The target was the copper chaperone CopZ from Spirochaetaceae, a member of a family of small proteins that carry copper ions within the cell. The sequence used, which may represent one domain of the protein, was: MGLFGLSRGSVEYRVPAMNCGHCEAKITGAVRGVAGVKKARASAPEKRLVLEYRGDTAPDLAAVNAVLKPLGFEAQPVQEQ

The binder was an antibody Fv, comprising the variable domains of a heavy chain (HC) and a light chain (LC). Its starting sequences were: VH: EVQLVESGGGLVQPGGSLRLSCAASEFTFSSYGMSWVRQAPGKGLEWVSVIHSSGNIYYADSVKGRFTISRDNSKNTLYLQMNSLRAEDTGVYYCARTDYTTLDYWGQGTLVTVSS VL: DIQMTQSPSSLSASVGDRVTITCQASQDIIFFVNWYQQKPGKAPKLLIFDASNLQTGVPSRFSASGSGTDFTFTISSLQPEDIATYYCHQDLRPPYTFGQGTRLEIK

Modelled complex:
């Protein structure tokens, strides 16, 4: 439950190019600068990025990719089963 | 061992064009990004461009609109098309294998001289 | 654009000396710094990536540290073969700028 945008949520992305442990730190470090992102966790084995955010709206995927694409990564929506 | 061999350098007049090639071997070319870095005589290194394995491309502002980086994964070859050349483009051009953004292996370079 | 400023521009040291080179970024670059060695007449060679990680095959006398804007590169005991120019390089955001280089000579 939020108070003045203190609502919290999370979103998960696929990052197919995340092939190593050093990639995890690069990705989580870079996305710290994206508006609304409070925490980031990355798993190279699973090729997943999880962003925790404050407010009602997940971070803009285009803004996430603006910092990731120059580094050789790309966040993609997780496919539904 | 990774091998990178640049070619296509030479003497060209201002306003001219030149196409550099970088032949790569001993690694899976399509799995890596590739970069160009140049060095003017007696000067430091200047990053020019990168093409990621995804196909995403970035340029230094000084070459944007004049240079085009490309790659042919079937030939294991990186290219740099240089148009509207200027005297300040003179230097040794290195290709480098790019592990995301880290330039982990470099060729020996090819000299480009832009002079009247 | 992120500017990288190295200090000193050149230095001369004796075999066995500890050598320190610094690099300052104009913006916070976290740990996105690499260090390259270029011997006279040769292509650059990667020594250290992501601020502090030693590339495979690089002697342990080379080390580096730092985060944010201030980064340090160290040769713990200078050897004759370490004559080179050393560059720091940020790879957080394009253009991926190099420092101006530090030319190291042996006395």
């Amino acid at each position: 439950m939020g108070l003045f945008g203190l609502s919290r949520g999370s979103v998960e992305y696929r990052v197919p190019a995340m092939n190593c442990g050093h990639c995890e730190a690069k990705i989580t470090g870079a996305v710290r600068g994206v508006a609304g992102v409070k925490k980031a966790r990355a798993s190279a084995p699973e090729k997943r990025l999880v962003l925790e955010y404050r407010g009602d709206t997940a971070p803009d995927l285009a803004a996430v990719n603006a910092v990731l694409k120059p580094l050789g990564f790309e966040a993609q929506p997780v496919q539904e089963q | 061992e990774v091998q990178l061999v640049e070619s296509g350098g030479g003497l060209v007049q201002p306003g001219g064009s030149l196409r550099l090639s970088c032949a790569a071997s001993e690694f899976t070319f399509s799995s890596y990004g590739m970069s160009w870095v140049r060095q003017a005589p007696g000067k430091g290194l200047e990053w020019v461009s990168v093409i990621h394995s995804s196909g995403n491309i970035y340029y230094a502002d000084s070459v944007k609109g004049r240079f085009t980086i490309s790659r042919d994964n079937s030939k294991n070859t990186l290219y740099l098309q240089m148009n509207s050349l200027r005297a300040e483009d003179t230097g040794v051009y290195y290709c480098a294998r790019t592990d995301y953004t880290t330039l982990d292996y470099w060729g020996q370079g090819t000299l480009v001289t832009v002079s009247s | 654009d992120i500017q990288m400023t190295q200090s000193p521009s050149s230095l001369s040291a004796s075999v066995g000396d500890r050598v320190t080179i610094t690099c300052q970024a104009s913006q916070d670059i976290i740990f996105f710094v690499n260090w390259y060695q270029q011997k006279p007449g040769k292509a650059p060679k990667l020594l250290i990536f992501d601020a502090s990680n030693l590339q495979t095959g690089v002697p342990s006398r080379f080390s580096a540290s730092g985060s944010g804007t201030d980064f340090t590169f160290t040769i713990s005991s200078l050897q004759p073969e370490d004559i080179a120019t050393y560059y720091c390089h940020q790879d957080l955001r394009p253009p991926y700028t190099f420092g101006q280089g530090t030319r190291l000579e042996i006395k």

The site combined helical residues (His22, Cys23, Ala25, Lys26, Gly29, Ala30, Lys69, Pro70 and Leu71) with loop residues (Ala17, Asn19, Cys20, Gly72 and Phe73). Numbering is sequential along each chain; binder residues carry the prefix HC or LC, and unprefixed residues belong to the target. All structures and binding outcomes were computational predictions, and none was measured experimentally. In each round, a script made one or more changes to the best design so far, termed the baseline.

## Round 1: LC position 94

The predicted affinity conferred by LC Pro94→Lys fell far below that of the baseline, and the change was discarded. LC Pro94, in CDR-L3, had packed against Pro70, whereas the variant yielded no reliable model of the complex. Proline restrains a loop and offers a compact nonpolar surface, and a flexible, charged lysine may have failed in either role.

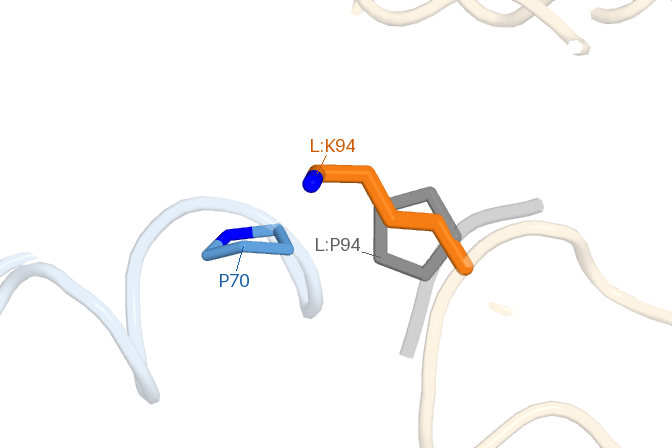
LC Pro94→Lys beside Pro70, with the old side chain in gray, the new one in orange and target residues in blue. Throughout, dashed lines are the polar contacts of just the one model drawn; some don't hold up in repeat predictions, and the text doesn't count them.

## Round 2: HC position 58

Against the target, the HC Tyr58→Arg form was predicted to perform far worse than the baseline, which was retained. The tyrosine, in CDR-H2, had rested on Lys69 and Pro70; the arginine variant could not be placed with confidence. An aromatic ring suits both a proline and the aliphatic stem of a lysine, while arginine would plausibly have brought like charges together near Lys69.

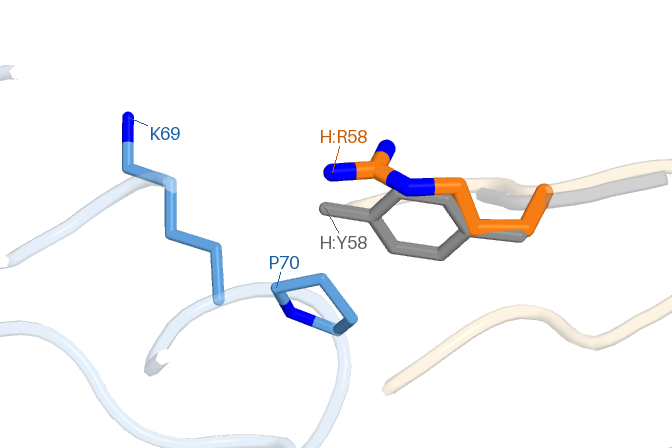
HC Tyr58→Arg with Lys69 and Pro70, the variant superimposed on the earlier design's pose.

## Round 3: LC position 50

With LC Asp50→Leu, predicted target binding was enhanced, and this variant became the baseline. The CDR-L2 aspartate had formed a salt bridge with Lys26, whereas the leucine packed against both Lys26 and His22. Lys26 also acquired a hydrogen bond from HC Thr102 and lost its contact with LC Phe31. In this setting, added nonpolar contact and a substitute polar partner for the lysine apparently outweighed the lost ion pair.

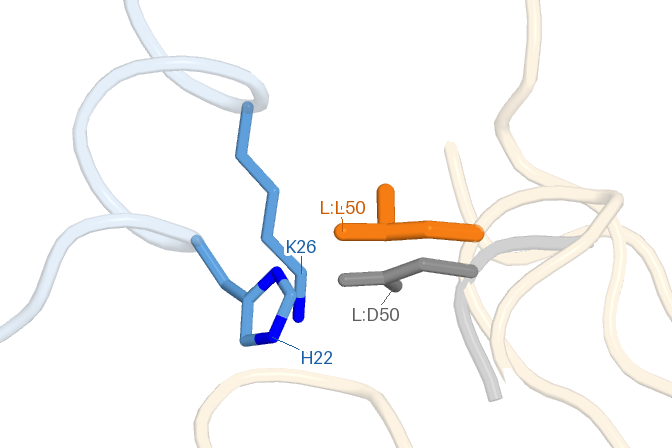
LC Asp50→Leu with His22 and Lys26.

## Round 4: HC position 52 and LC positions 53 and 92

The computed affinity conferred by HC His52→Tyr/LC Asn53→Lys/LC Leu92→Ile trailed that of the baseline, so none of the changes was kept. In CDR-H2, HC Tyr52 preserved the histidine's hydrogen bond to the Pro70 backbone and extended its packing from Gly72 to Pro70 and Leu71. LC Lys53 packed on His22, which the asparagine had only grazed. However, LC Ile92 gave up the leucine's contact with Ala30 and merely brushed Pro70 and Leu71, while LC Ile30 lost contact with Gly29. These losses along the helix may have outweighed the gains, but no single change could be held responsible.

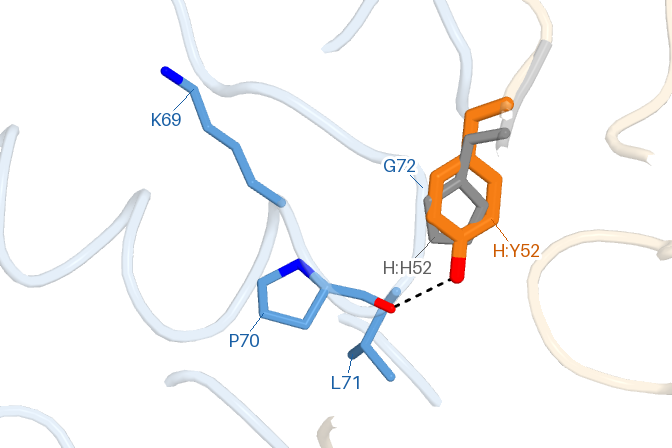
HC His52→Tyr with Lys69, Pro70, Leu71 and Gly72.

## Round 5: HC positions 52 and 100 and LC position 91

The HC His52→Trp/HC Tyr100→His/LC Asp91→Gly form was predicted to outperform the baseline, and all three changes were carried forward. HC Trp52 retained the hydrogen bond to the Pro70 backbone and spread its larger ring over Pro70, Leu71 and Gly72. In CDR-H3, HC Tyr100 had hydrogen-bonded to Asn19 and the Ala17 backbone while packing on Cys23, Gly72 and Phe73. The smaller histidine kept the Ala17 bond and the Phe73 contact, relinquished the others, and added a bond to the Leu71 backbone. LC position 91 made only marginal contact with Leu71 before and after.

Elsewhere, Lys26 exchanged its hydrogen bond with HC Thr102 for a salt bridge with HC Asp99 and packing from HC Thr101. LC Phe32 shifted from Leu71 to Gly29, which LC Ile30 no longer contacted. The benefit may have reflected a closer fit to the exposed backbone together with charge pairing at Lys26, although this round could not apportion it among the changes.

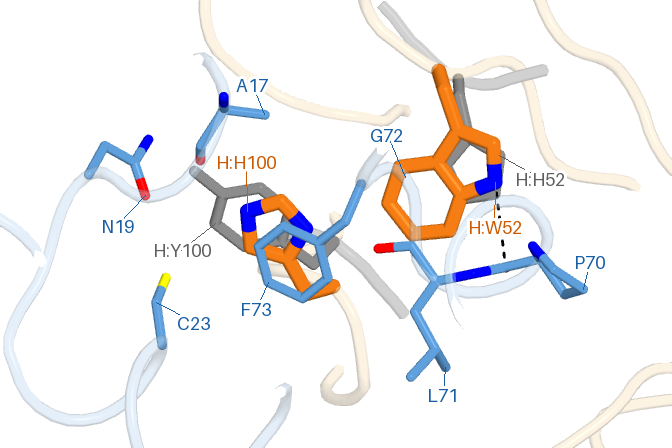
HC Tyr100→His and HC His52→Trp with Ala17, Asn19, Cys23, Pro70, Leu71, Gly72 and Phe73.

## Round 6: HC positions 58 and 99 and LC position 32

In the mutant HC Tyr58→Phe/HC Asp99→Asn/LC Phe32→Ile, predicted binding was greatly diminished, and the baseline stood. No dependable pose emerged. The changes removed the hydroxyl of HC Tyr58 near Lys69 and Pro70, neutralised the CDR-H3 aspartate paired with Lys26, and replaced the CDR-L1 ring covering Lys26, Gly29 and Ala30. Each was chemically modest, but together they disturbed both helical patches, and their effects could not be separated.

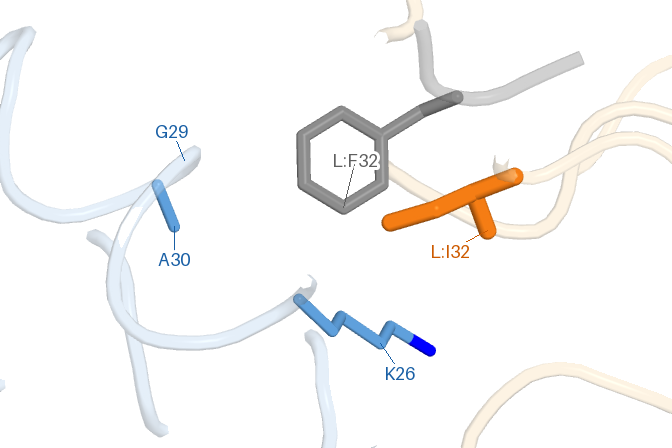
LC Phe32→Ile with Lys26, Gly29 and Ala30.

## Round 7: LC position 94

The modelled affinity conferred by LC Pro94→Trp was lower than that of the baseline, and the proline was kept. Despite its size, the tryptophan scarcely reached Pro70, against which the proline had packed. New contact between LC Tyr96 and Leu71 was insufficient compensation. Taken with the lysine variant, this suggested that the position depended on the compact shape or backbone restraint of proline more than on hydrophobicity alone.

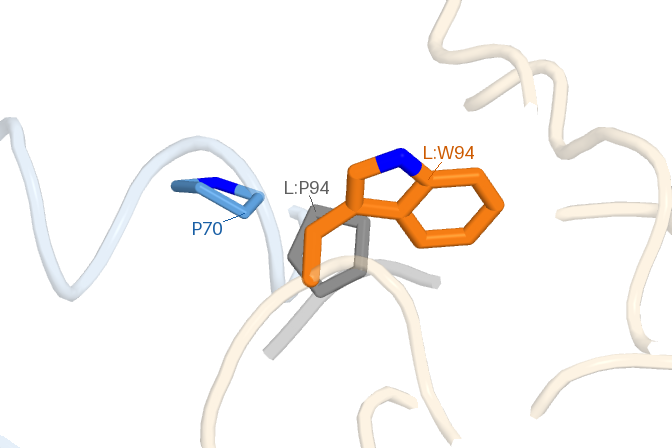
LC Pro94→Trp beside Pro70.

## Round 8: HC positions 56 and 99 and LC position 94

Against the target, the HC Asn56→Asp/HC Asp99→Ile/LC Pro94→Phe form was computed to fare far worse than the baseline and was set aside. Its binding mode was unresolved. HC Asn56 had lain at the edge of the interface near Lys69, where an acid might have been useful. The other changes, however, removed the HC Asp99 salt bridge to Lys26 and the proline facing Pro70. The latter loss was consistent with earlier results at LC position 94, but was not isolated here.

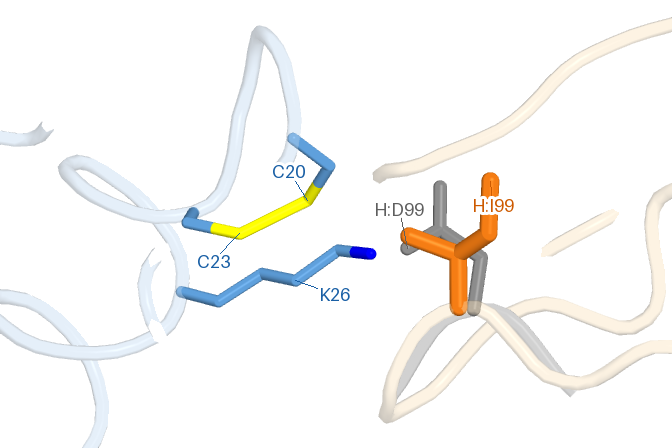
HC Asp99→Ile with Cys20, Cys23 and Lys26.

## Round 9: HC position 100

On the reversion HC His100→Tyr, predicted target binding was sharply reduced, so the histidine remained. It had bonded to the backbones of Ala17 and Leu71 and packed on Phe73, whereas the tyrosine variant gave no credible complex. This single change showed that the histidine mattered in the current baseline. Because tyrosine had been accommodated in the starting design, the preference was probably contextual: alongside HC Trp52 and LC Gly91, the interface may no longer have suited the longer ring.

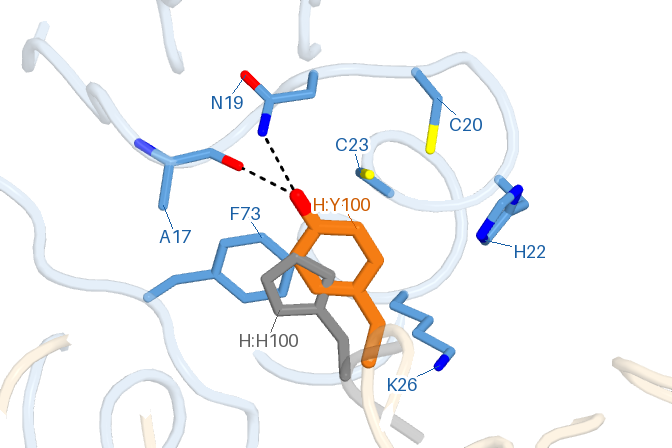
HC His100→Tyr with Ala17, Asn19, Cys20, His22, Cys23, Lys26 and Phe73.

## Round 10: HC position 52

The affinity expected from HC Trp52→Leu fell short of that of the baseline, and the tryptophan was retained. Leucine still packed on Pro70 and Gly72 but lost the Leu71 contact and the hydrogen bond to the Pro70 backbone, which its side chain cannot form. Contacts were also lost between HC Tyr58 and Lys69, HC Thr101 and Lys26, and LC Phe32 and Gly29, although HC His100 gained Lys26 and LC Phe32 regained Leu71. Histidine, tyrosine and tryptophan had all made the backbone bond, suggesting that this position favoured a ring bearing a hydrogen-bond donor.

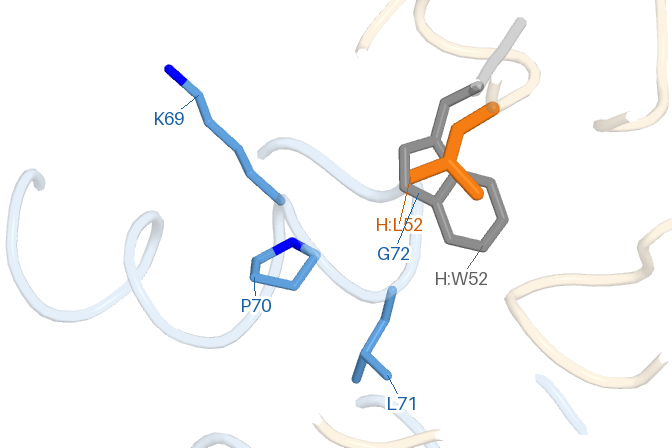
HC Trp52→Leu with Lys69, Pro70, Leu71 and Gly72.

## Round 11: HC positions 58 and 99 and LC position 92

The HC Tyr58→Trp/HC Asp99→Thr/LC Leu92→Phe form performed far worse than the baseline in the prediction and was not adopted. It could not be positioned reliably on the target. Larger rings replaced the tyrosine on Lys69 and Pro70 and the CDR-L3 leucine that lightly touched Ala30 and Leu71, while threonine removed the charge opposite Lys26. Crowding, loss of the salt bridge, or both could have accounted for the result.

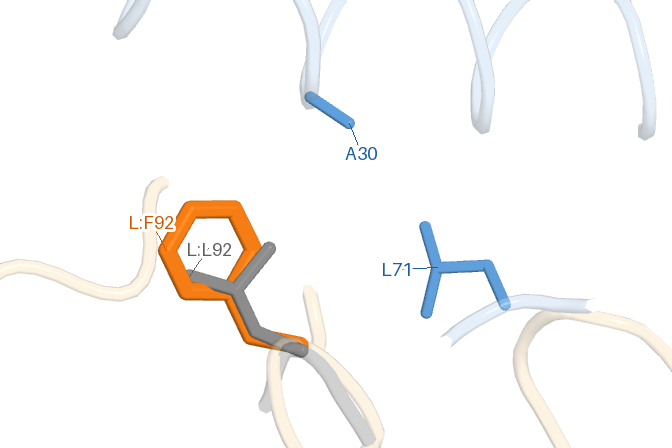
LC Leu92→Phe with Ala30 and Leu71, the variant superimposed on the earlier design's pose.

## Round 12: HC position 52 and LC positions 32 and 53

For the mutant HC Trp52→Ile/LC Phe32→Lys/LC Asn53→Asp, computed binding was much weakened, leaving the baseline in place. No trustworthy pose was obtained. Like leucine, isoleucine lacked the ring and donor that had engaged Pro70. LC Lys32 replaced the aromatic cover of Lys26, Gly29 and Ala30 with a positive charge that might have repelled Lys26, while LC Asn53 had been only peripheral to His22. The first two changes seemed the likelier causes, though neither was tested alone.

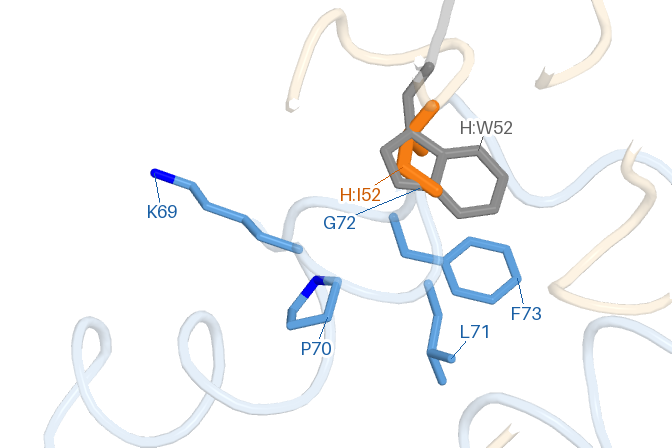
HC Trp52→Ile with Lys69, Pro70, Leu71, Gly72 and Phe73, the variant superimposed on the earlier design's pose.

## Round 13: LC position 50

The predicted affinity conferred by LC Leu50→Asp exceeded that of the baseline, and the reversion was carried forward. The leucine had by then packed only on Lys26, without its earlier His22 contact, and the aspartate restored the original salt bridge. HC Asp99 lost both its salt bridge and its backbone hydrogen bond to Lys26, while HC His100 gained packing against that residue. The order of preference seen in round 3 was thus reversed. The changes adopted in round 5 may have altered the surroundings of Lys26 so that it was better paired from the light chain.

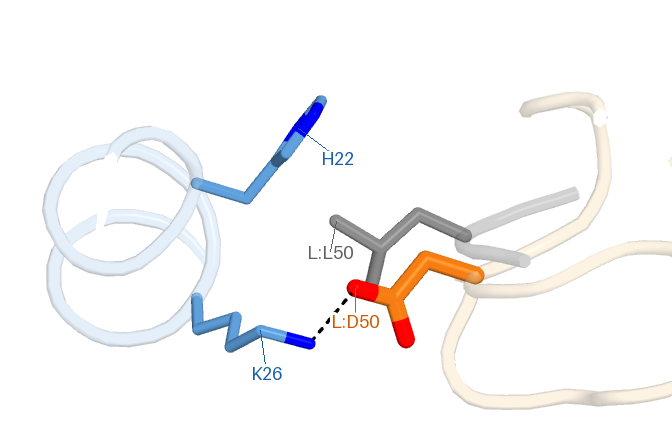
LC Leu50→Asp with His22 and Lys26.

## Round 14: HC position 31

Against the target, the HC Ser31→Asp form was predicted to perform about on a par with the baseline, which was left unchanged. Both side chains at this CDR-H1 position only skimmed Asn19. The added charge presumably had little effect because it lay at the rim of the interface, beside a neutral residue.

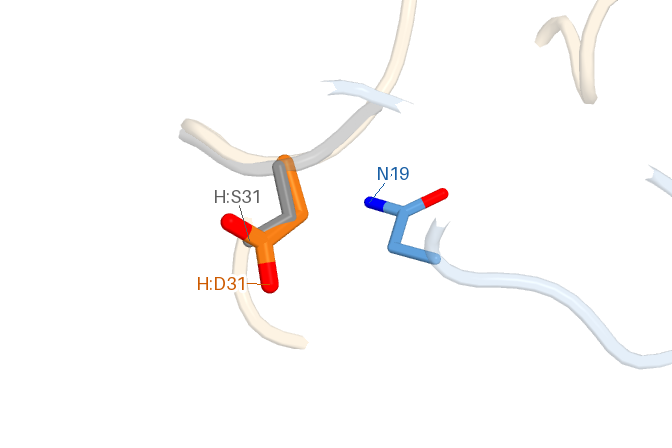
HC Ser31→Asp beside Asn19.

## Round 15: HC positions 58 and 102 and LC position 50

With HC Tyr58→Met/HC Thr102→Ser/LC Asp50→Tyr, modelled binding was severely diminished, and the changes were rejected. The complex could not be modelled with confidence. Methionine replaced the ring on Lys69 and Pro70, LC Tyr50 removed the acid paired with Lys26, and serine trimmed a threonine that had only slight contact with that lysine. The loss of the ring or of the salt bridge was a plausible cause, but their contributions remained confounded.

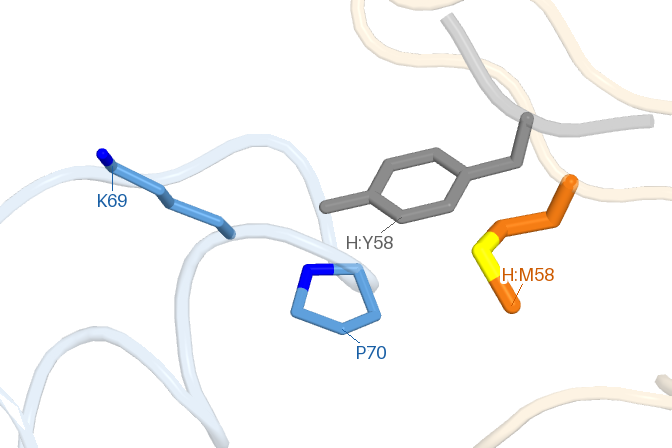
HC Tyr58→Met with Lys69 and Pro70.

## The resulting design

The best design overall was that of round 13, with the sequences: VH: EVQLVESGGGLVQPGGSLRLSCAASEFTFSSYGMSWVRQAPGKGLEWVSVIWSSGNIYYADSVKGRFTISRDNSKNTLYLQMNSLRAEDTGVYYCARTDHTTLDYWGQGTLVTVSS VL: DIQMTQSPSSLSASVGDRVTITCQASQDIIFFVNWYQQKPGKAPKLLIFDASNLQTGVPSRFSASGSGTDFTFTISSLQPEDIATYYCHQGLRPPYTFGQGTRLEIK

It differed from the start by HC His52→Trp/HC Tyr100→His/LC Asp91→Gly, LC position 50 having returned to aspartate. Its predicted binding was far better than that of the starting design, and its interface was modelled with confidence.

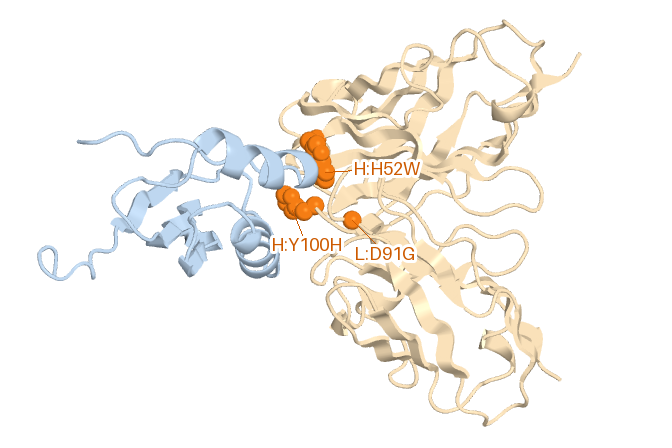
The whole final complex, with the target in pale blue, the binder in pale orange and the side chains that differ from the start as orange spheres.

## What the target favoured in a binder

The predictions favoured rings around the segment from Lys69 to Gly72. HC Trp52 covered Pro70, Leu71 and Gly72, HC Tyr58 rested on Lys69 and Pro70, LC Pro94 packed on Pro70, and LC Tyr96 hydrogen-bonded to the Pro70 backbone. The earlier backbone bond from HC Trp52 was not seen in the final model, so broad packing may have been its more durable contribution. In this background, HC position 100 called for a compact, polar histidine, which bonded to Asn19 and the backbones of Ala17 and Leu71 while packing on Ala17, Lys26 and Phe73.

Lys26 was best served by an acidic partner together with nonpolar cover. LC Asp50 supplied the charge, HC Thr101 added a hydrogen bond and packing, and LC Phe32 lay across Lys26, Gly29 and Ala30. LC Phe31 on Gly29 and the framework residue LC Phe49 on His22 completed the contact with this helix.

The predictions argued against replacing LC Pro94, placing arginine at HC position 58 or leucine at HC position 52, and restoring tyrosine at HC position 100. Variants that replaced HC Asp99 or LC Phe32 also fared badly, although only in combination with other changes, and an acid at HC position 31 offered no evident gain. Finally, the preference at LC position 50 depended on the rest of the interface, so a choice made there merits retesting whenever nearby residues change.